# Side-chain swaps in a minibinder against a TetR-family protein

The starting design was a 68-residue minibinder that laid two helices and their connecting loop against a Bombilactobacillus bombi protein containing a TetR C-terminal domain of the Firmicutes type.

Target: MTTVATTAYLIQKLRELLSQPQGYNLTIKELTAYSAMSRSTIYRNFPAGMQDLCLEMLHQDLQRLLQQKLNSWPQLIEYSISYIVHHRICCLNVYQLLVNQKQQFYLLEMLKQFLLTYIDKQDYGPYFKIFLNKYPYELDFMVAGILYNLMDWFDSQLQAKPEVIIKKLNCGFEMFLFHFNNDTMQ

Starting binder: MTAREQEEAVLSFEAVFEFFFGRDPDDDGPPSSPYISPEAVRFFRRILRRMRRRHRRLLREERAAARA

Folding the sequences together gives this model.
Amino acid sequence: MTTVATTAYLIQKLRELLSQPQGYNLTIKELTAYSAMSRSTIYRNFPAGMQDLCLEMLHQDLQRLLQQKLNSWPQLIEYSISYIVHHRICCLNVYQLLVNQKQQFYLLEMLKQFLLTYIDKQDYGPYFKIFLNKYPYELDFMVAGILYNLMDWFDSQLQAKPEVIIKKLNCGFEMFLFHFNNDTMQ
Amino acid sequence: MTAREQEEAVLSFEAVFEFFFGRDPDDDGPPSSPYISPEAVRFFRRILRRMRRRHRRLLREERAAARA
């Protein structure tokens, strides 16, 4: 089995285990037993163990999101929130594993790189980058706001209805208006 | 501010508009999402019209200055 095939197999087995109610305490020992892969094979592919496995699974999810034909911020949000709702158990378990391993701040950089890659794929991308160069901290604030609201929602066990979180995440565009509105008023 | 600087501001605003609303600012089609208010779209378009008027004014002023 190739390294690519082994990685894909292990991530699929991880998703299956994380879809169980007790997945928040998943261990490498449990993954070896379920996948029939040795600890040696797992650590060869994922040197930091569960930490690397969870981050790779999230990276694959973000790459899959990039492959969707989503043409706007509301479509990105709606697709992502719908995914979380339909995979509630797995998403809650992954979140808890990340929090327990103190990995949640890596999500800031992952989300920022995702958005930059998404913008780069758009025909308007070069001109959006002009805005980002002029206001270099705006993307950081946007990413922090997204992550905070998602973590708040996850901490409540996804209690708020999807419409509420979607509305919260769509409010970020008003900050961008401030910069343009002030320029035109001068 | 130069006409070139204002042109870049207009193009960057159009890019931000397209990112958030999923369509060209000049496209009068229906909203791309029920979570986008028509009022927000109208407000963005009002700003864009003002930015485009400023750009045209700066071009005229620079052409007049160049002929002097």

In the binder's first helix, A15, V16, F19 and F20 met a largely aromatic target surface including W73, Y124, F128, F173 and F176. The loop reached target P74 and E78, while the second helix lay along target L177, F180 and T184. Throughout, residues numbered above 68 belong to the target, and the rest to the binder.

All structures and binding outcomes here were computed, and none was measured. Each mutant was built from and compared with the working design, the best one up to that point.

## 1. E18V and M51Q

The E18V/M51Q mutant was predicted to bind about as well as the starting design. Valine kept glutamate's contact with target Y124. Glutamine gave up methionine's hold on target F180 and T184 and only grazed D183. Neither swap was kept.

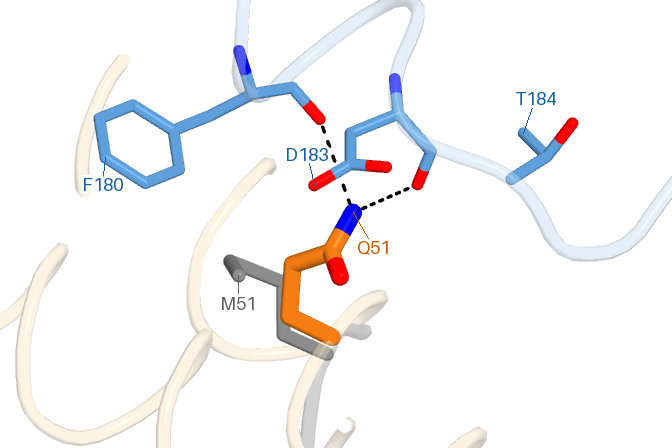
Binder swap M51Q near target F180, D183 and T184, with the old side chain gray, the new one orange and target residues blue. These views use one predicted model apiece and draw its polar contacts as dashes; the text counts only contacts that most of the models share.

## 2. L11W and F13I

L11W with F13I was predicted to be a wash. Position 11 still touched target Y127, and position 13 still touched F180. The larger tryptophan found no new partner, and the starting design stayed in place.

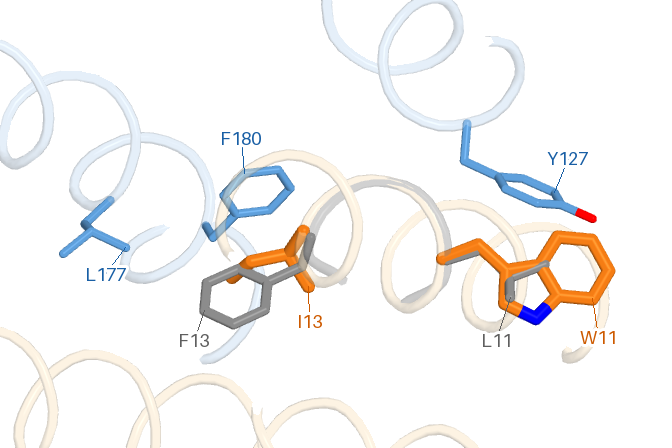
F13I and L11W beside target Y127, L177 and F180.

## 3. F20V and I47S

For F20V with I47S, the computed call was far better. F20 had reached target W73, M142, F173 and F176, whereas valine sat against F173 and E174. Serine 47 gave up isoleucine's contact with L177.

Meanwhile, binder F13 and V16 gained L177, and S12 hydrogen-bonded to the backbone of target F131. Smaller side chains may have let the helices settle differently, though neither swap was tested alone. This mutant became the working design.

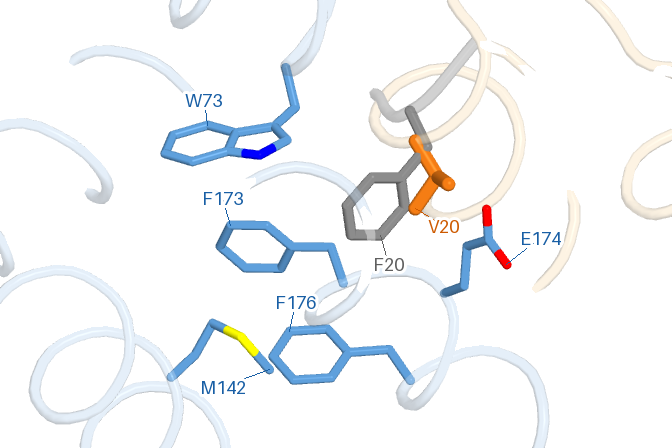
F20V with target W73, M142, F173, E174 and F176.

## 4. E8T and V20F

The predicted outcome of E8T with V20F was a loss of binding. Threonine kept the contact with target I130, and the restored phenylalanine added W73 and L177. However, binder S12 lost its hydrogen bond to F131, and F13 lost L177. A local gain may have cost fit farther along the helix, and both swaps were dropped.

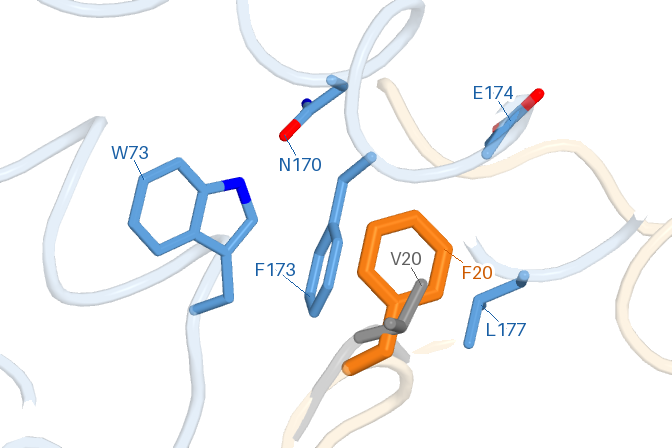
V20F among target W73, N170, F173, E174 and L177.

## 5. F21K and A40K

With F21K and A40K, modelled affinity fell sharply. F21 had rested against target E174 and L177, and A40 had just reached E174. Lysines might seem suited to a nearby glutamate, but the mutant could not be placed reliably on the target. Losing the hydrophobic ring was one possible cause, and the pair was discarded.

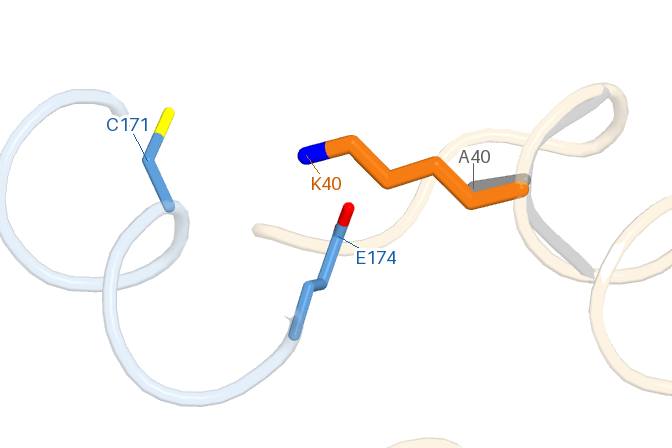
A40K near target C171 and E174, with the mutant laid onto the earlier design's pose.

## 6. S12V and E18I

S12V with E18I improved predicted binding. Serine 12 had hydrogen-bonded to the backbone of target Y127 and F131. Valine traded those bonds for nonpolar contact with Y127, I130 and F131, while keeping F180. Such hydrophobic surroundings plausibly favored a small, water-avoiding side chain. Isoleucine 18 touched Y124, as glutamate had. Both swaps entered the working design.

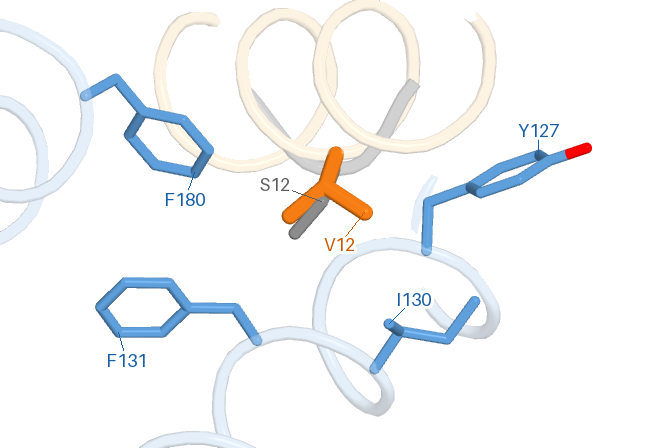
S12V among target Y127, I130, F131 and F180.

## 7. V16M and A40L

The V16M/A40L mutant was expected to bind less avidly than the working design. Methionine kept valine's contacts with target F128, F131, F176 and L177 and added F180. Leucine 40 pressed against E174 and F178, while binder F21 lost E174 and I36 lost N170. The added bulk may have displaced these neighbors, and the pair was set aside.

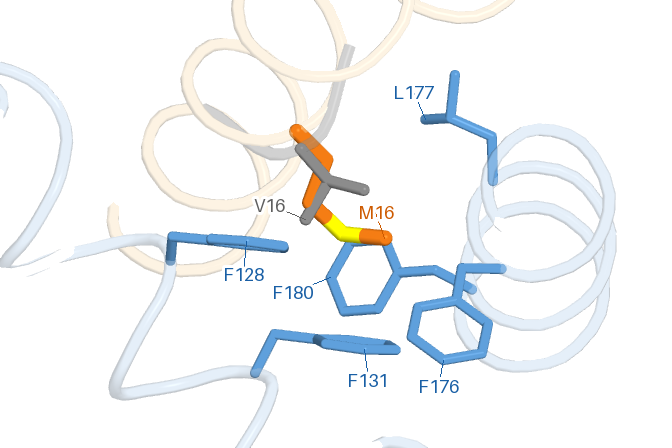
V16M with target F128, F131, F176, L177 and F180.

## 8. V20F and F21L

V20F with F21L made little difference to predicted binding. This time phenylalanine 20 reached target F128, F131 and M142, while leucine 21 kept L177 but lost E174. Binder V16 gained F180 but lost F176 and L177. A ring could apparently fit at position 20 in this setting, but the working design was unchanged.

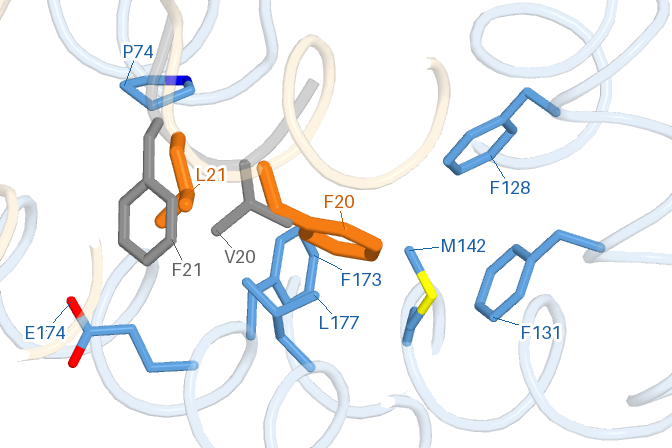
V20F and F21L with target P74, F128, F131, M142, F173, E174 and L177.

## 9. Q6M and V16M

For Q6M with V16M, the predicted call was better. Glutamine 6 had no stable partner, whereas methionine reached target T184. M16 again added F180, its flexible chain plausibly suiting the space between aromatic rings. Binder A9 also gained F180, and M51 and R54 gained M185.

Both swaps were carried forward. The contrast with mutant 7 suggested that A40L had been harmful, that Q6M helped, or both.

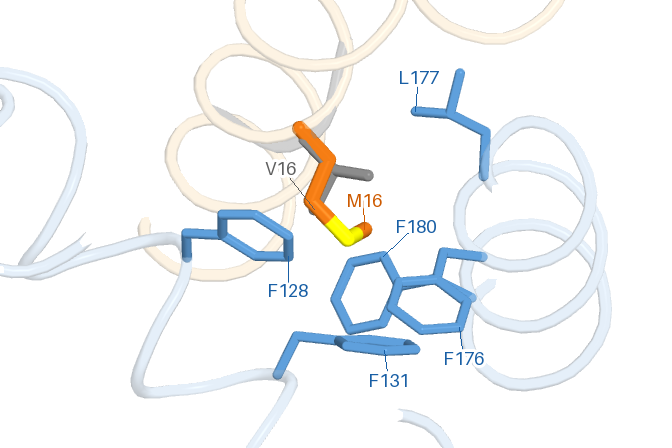
V16M surrounded by target F128, F131, F176, L177 and F180.

## 10. F13L and A15L

The computed outcome of F13L with A15L was a large loss of binding. Leucine 13 kept target F180 but lost L177. Alanine 15 had nestled against Y124, Y127 and F128, and leucine lost F128 despite being larger. It may have propped the helix away, since binder E8 and V12 also lost I130. Neither swap was retained.

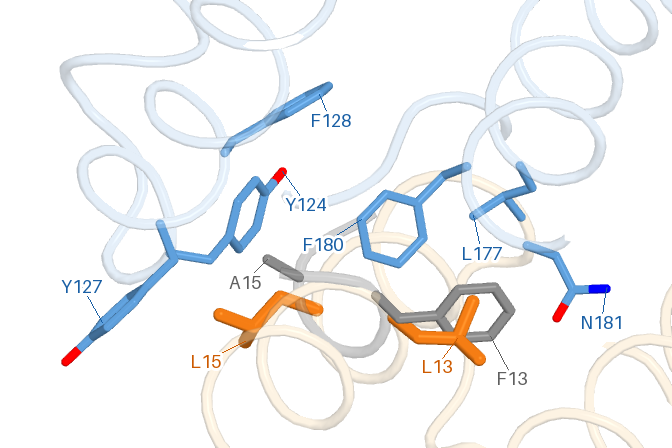
A15L and F13L with target Y124, Y127, F128, L177, F180 and N181.

## 11. A15F and M51Y

With A15F and M51Y, predicted affinity was greatly lowered. A larger residue at position 15 again lost target F128, consistent with limited room there. Tyrosine 51 hydrogen-bonded to N181 but gave up methionine's contact with F180, and binder M6 lost T184. The new hydrogen bonds apparently did not compensate, and the mutant was discarded.

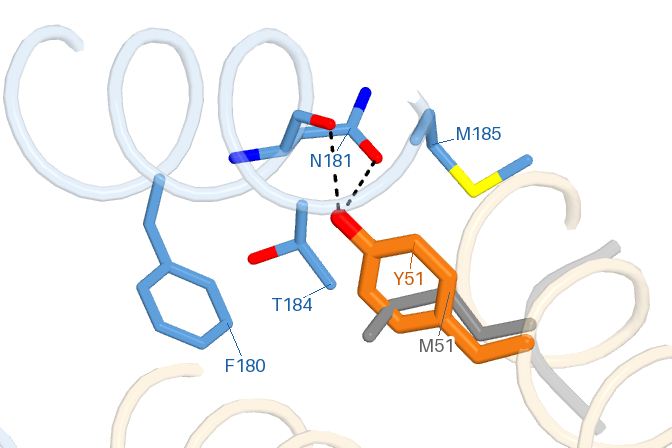
M51Y beside target F180, N181, T184 and M185.

## 12. V20P and R54W

V20P with R54W severely weakened modelled binding. Proline kept only target F173, losing E174 and L177, and its lack of a backbone NH may have disturbed the helix. Tryptophan 54 still touched M185 but lost arginine's hydrogen bond to the T184 backbone. Either could have contributed, and both were dropped.

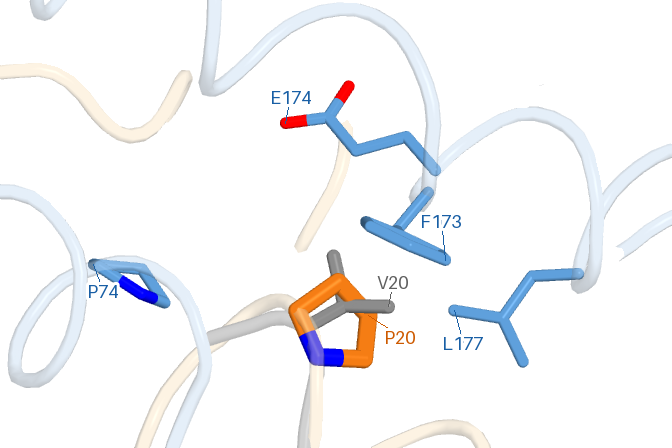
V20P near target P74, F173, E174 and L177.

## 13. M16V and F44Y

The M16V/F44Y mutant was predicted to bind more weakly than the working design. The shorter valine no longer reached target F180. F44 had touched E174, L177 and F178, but tyrosine kept only L177, perhaps because its hydroxyl was hard to accommodate. M16 and F44 stayed.

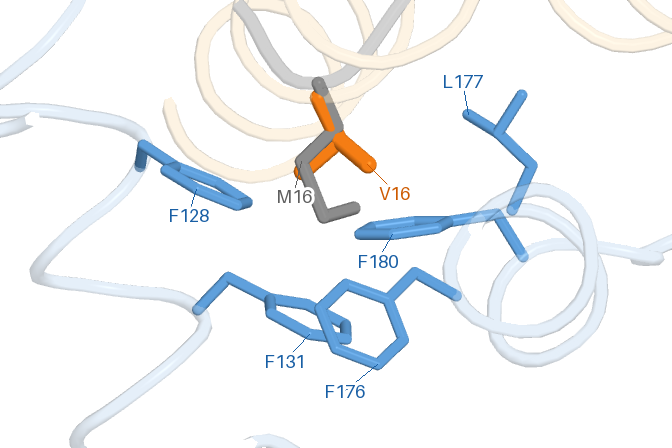
M16V with target F128, F131, F176, L177 and F180.

## 14. V20Y and F21T

V20Y with F21T was expected to be a major impairment. Tyrosine kept valine's partners and added a hydrogen bond to target E174. Threonine 21 lost both E174 and L177 and merely brushed S72. Together with mutant 5, this hinted that position 21 needed a sizeable hydrophobic side chain. The pair was not kept.

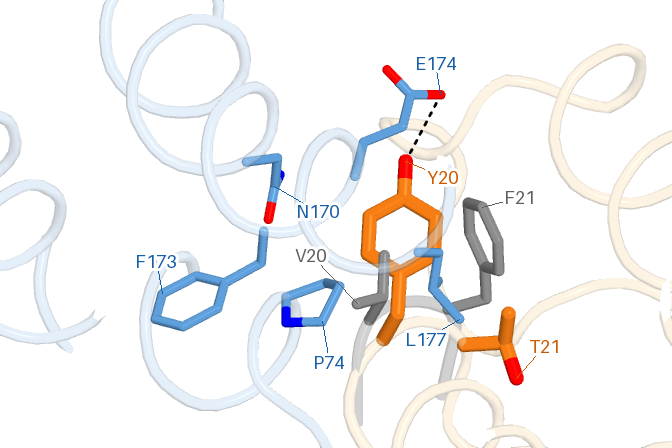
V20Y and F21T with target P74, N170, F173, E174 and L177.

## 15. V12S and S47E

For V12S with S47E, the computed call was far worse. Serine 12 regained a hydrogen bond to the target Y127 backbone but lost I130 and F180. Binder A9 and M16 also lost F180. Glutamate 47 hydrogen-bonded to N181, which serine had only grazed. Trading nonpolar contact for polar bonds seemed unfavorable here, and the mutant was discarded.

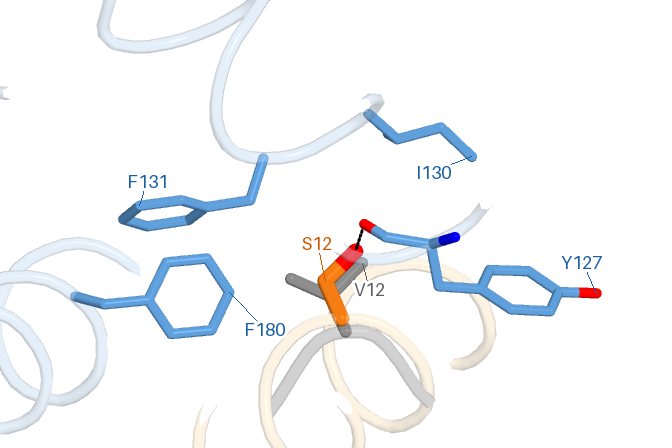
V12S among target Y127, I130, F131 and F180.

## 16. V12A and M16A

The predicted outcome of V12A with M16A was a steep loss of binding. Alanine 12 lost target Y127 and F131, and alanine 16 retained only F128. These positions lay one helical turn apart, so trimming both probably left a hollow against the target's aromatic rings. V12 and M16 remained.

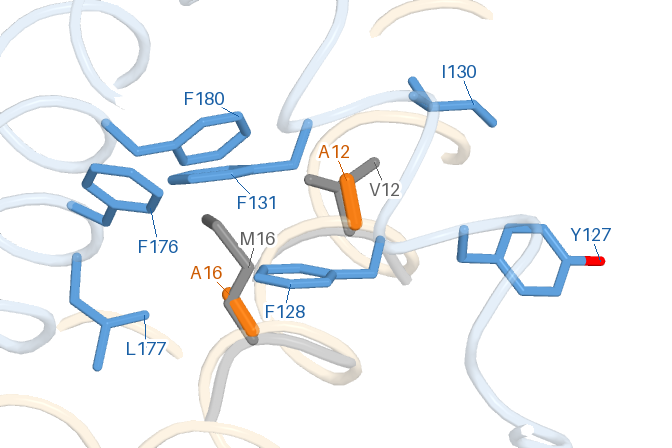
V12A and M16A with target Y127, F128, I130, F131, F176, L177 and F180.

## 17. F17S and I36V

With F17S and I36V, expected affinity was lowered. Position 17 only skimmed target L177 before and after, so its contacts explained little. In the loop, the shorter valine kept P74 but no longer reached N170, and elsewhere binder M51 lost F180. Neither swap was adopted.

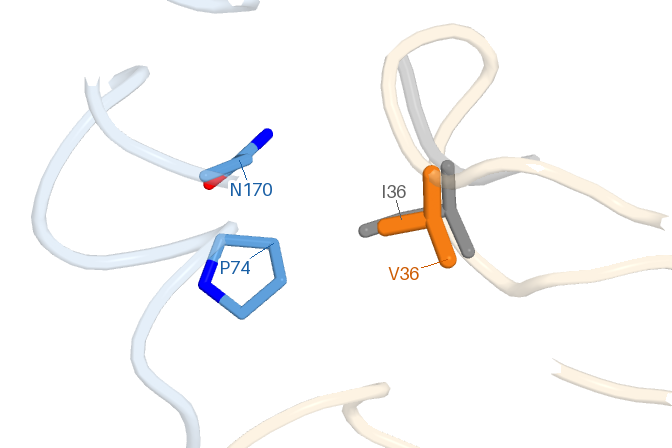
I36V near target P74 and N170.

## 18. M16V and P34S

M16V with P34S weakened predicted binding. Valine again fell short of target F180, and binder M51 lost T184. Position 34 had no lasting target contact as either residue, although removing proline could have loosened the loop. The result fitted a preference for M16 without isolating it, and the working design stood.

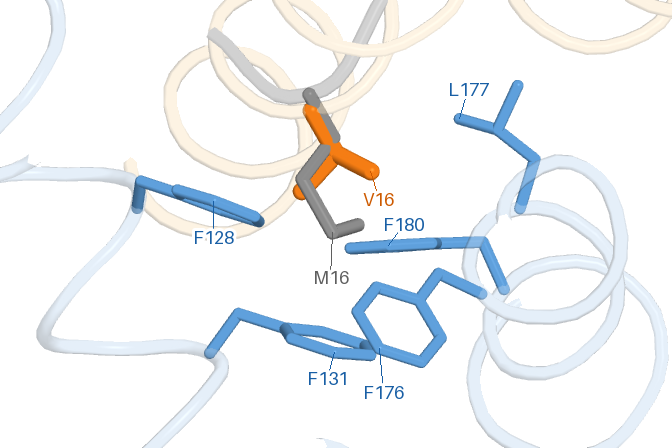
M16V amid target F128, F131, F176, L177 and F180.

## What the target wants from a binder

The best design was mutant 9, carrying Q6M, S12V, V16M, E18I, F20V and I47S. It was predicted to bind far better than the start, with a confidently modelled interface.

Final binder: MTAREMEEAVLVFEAMFIFVFGRDPDDDGPPSSPYISPEAVRFFRRSLRRMRRRHRRLLREERAAARA

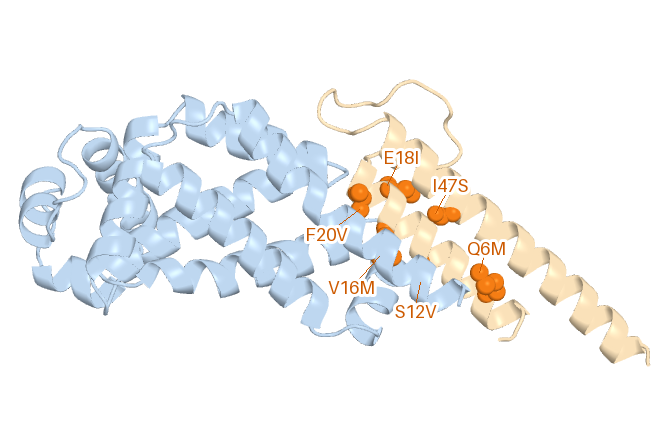
The final complex, with the target pale blue, the binder pale orange and side chains that differ from the start as orange spheres.

Because swaps came in pairs, single-position preferences remain inferences. The predictions favor a first helix with closely fitted hydrophobic side chains: valine at 12 and methionine at 16 against the target patch around F131 and F180, and a small alanine at 15 beside F128. Valine suits position 20, although phenylalanine was tolerated alongside L21. Position 21 appears to need a sizeable hydrophobe against target L177. F19, never varied, contacts the target's aromatic rings and makes a backbone hydrogen bond with W73.

Around that core, the predictions favor keeping binder I36 against target P74 and N170, F44 against L177 and F178, and M6, M51 and R54 near T184 and M185. They argue against bulk at 15 or 40, proline at 20, polar residues at 21, and shrinking 12 and 16. They also caution against giving up hydrophobic fit for an extra hydrogen bond.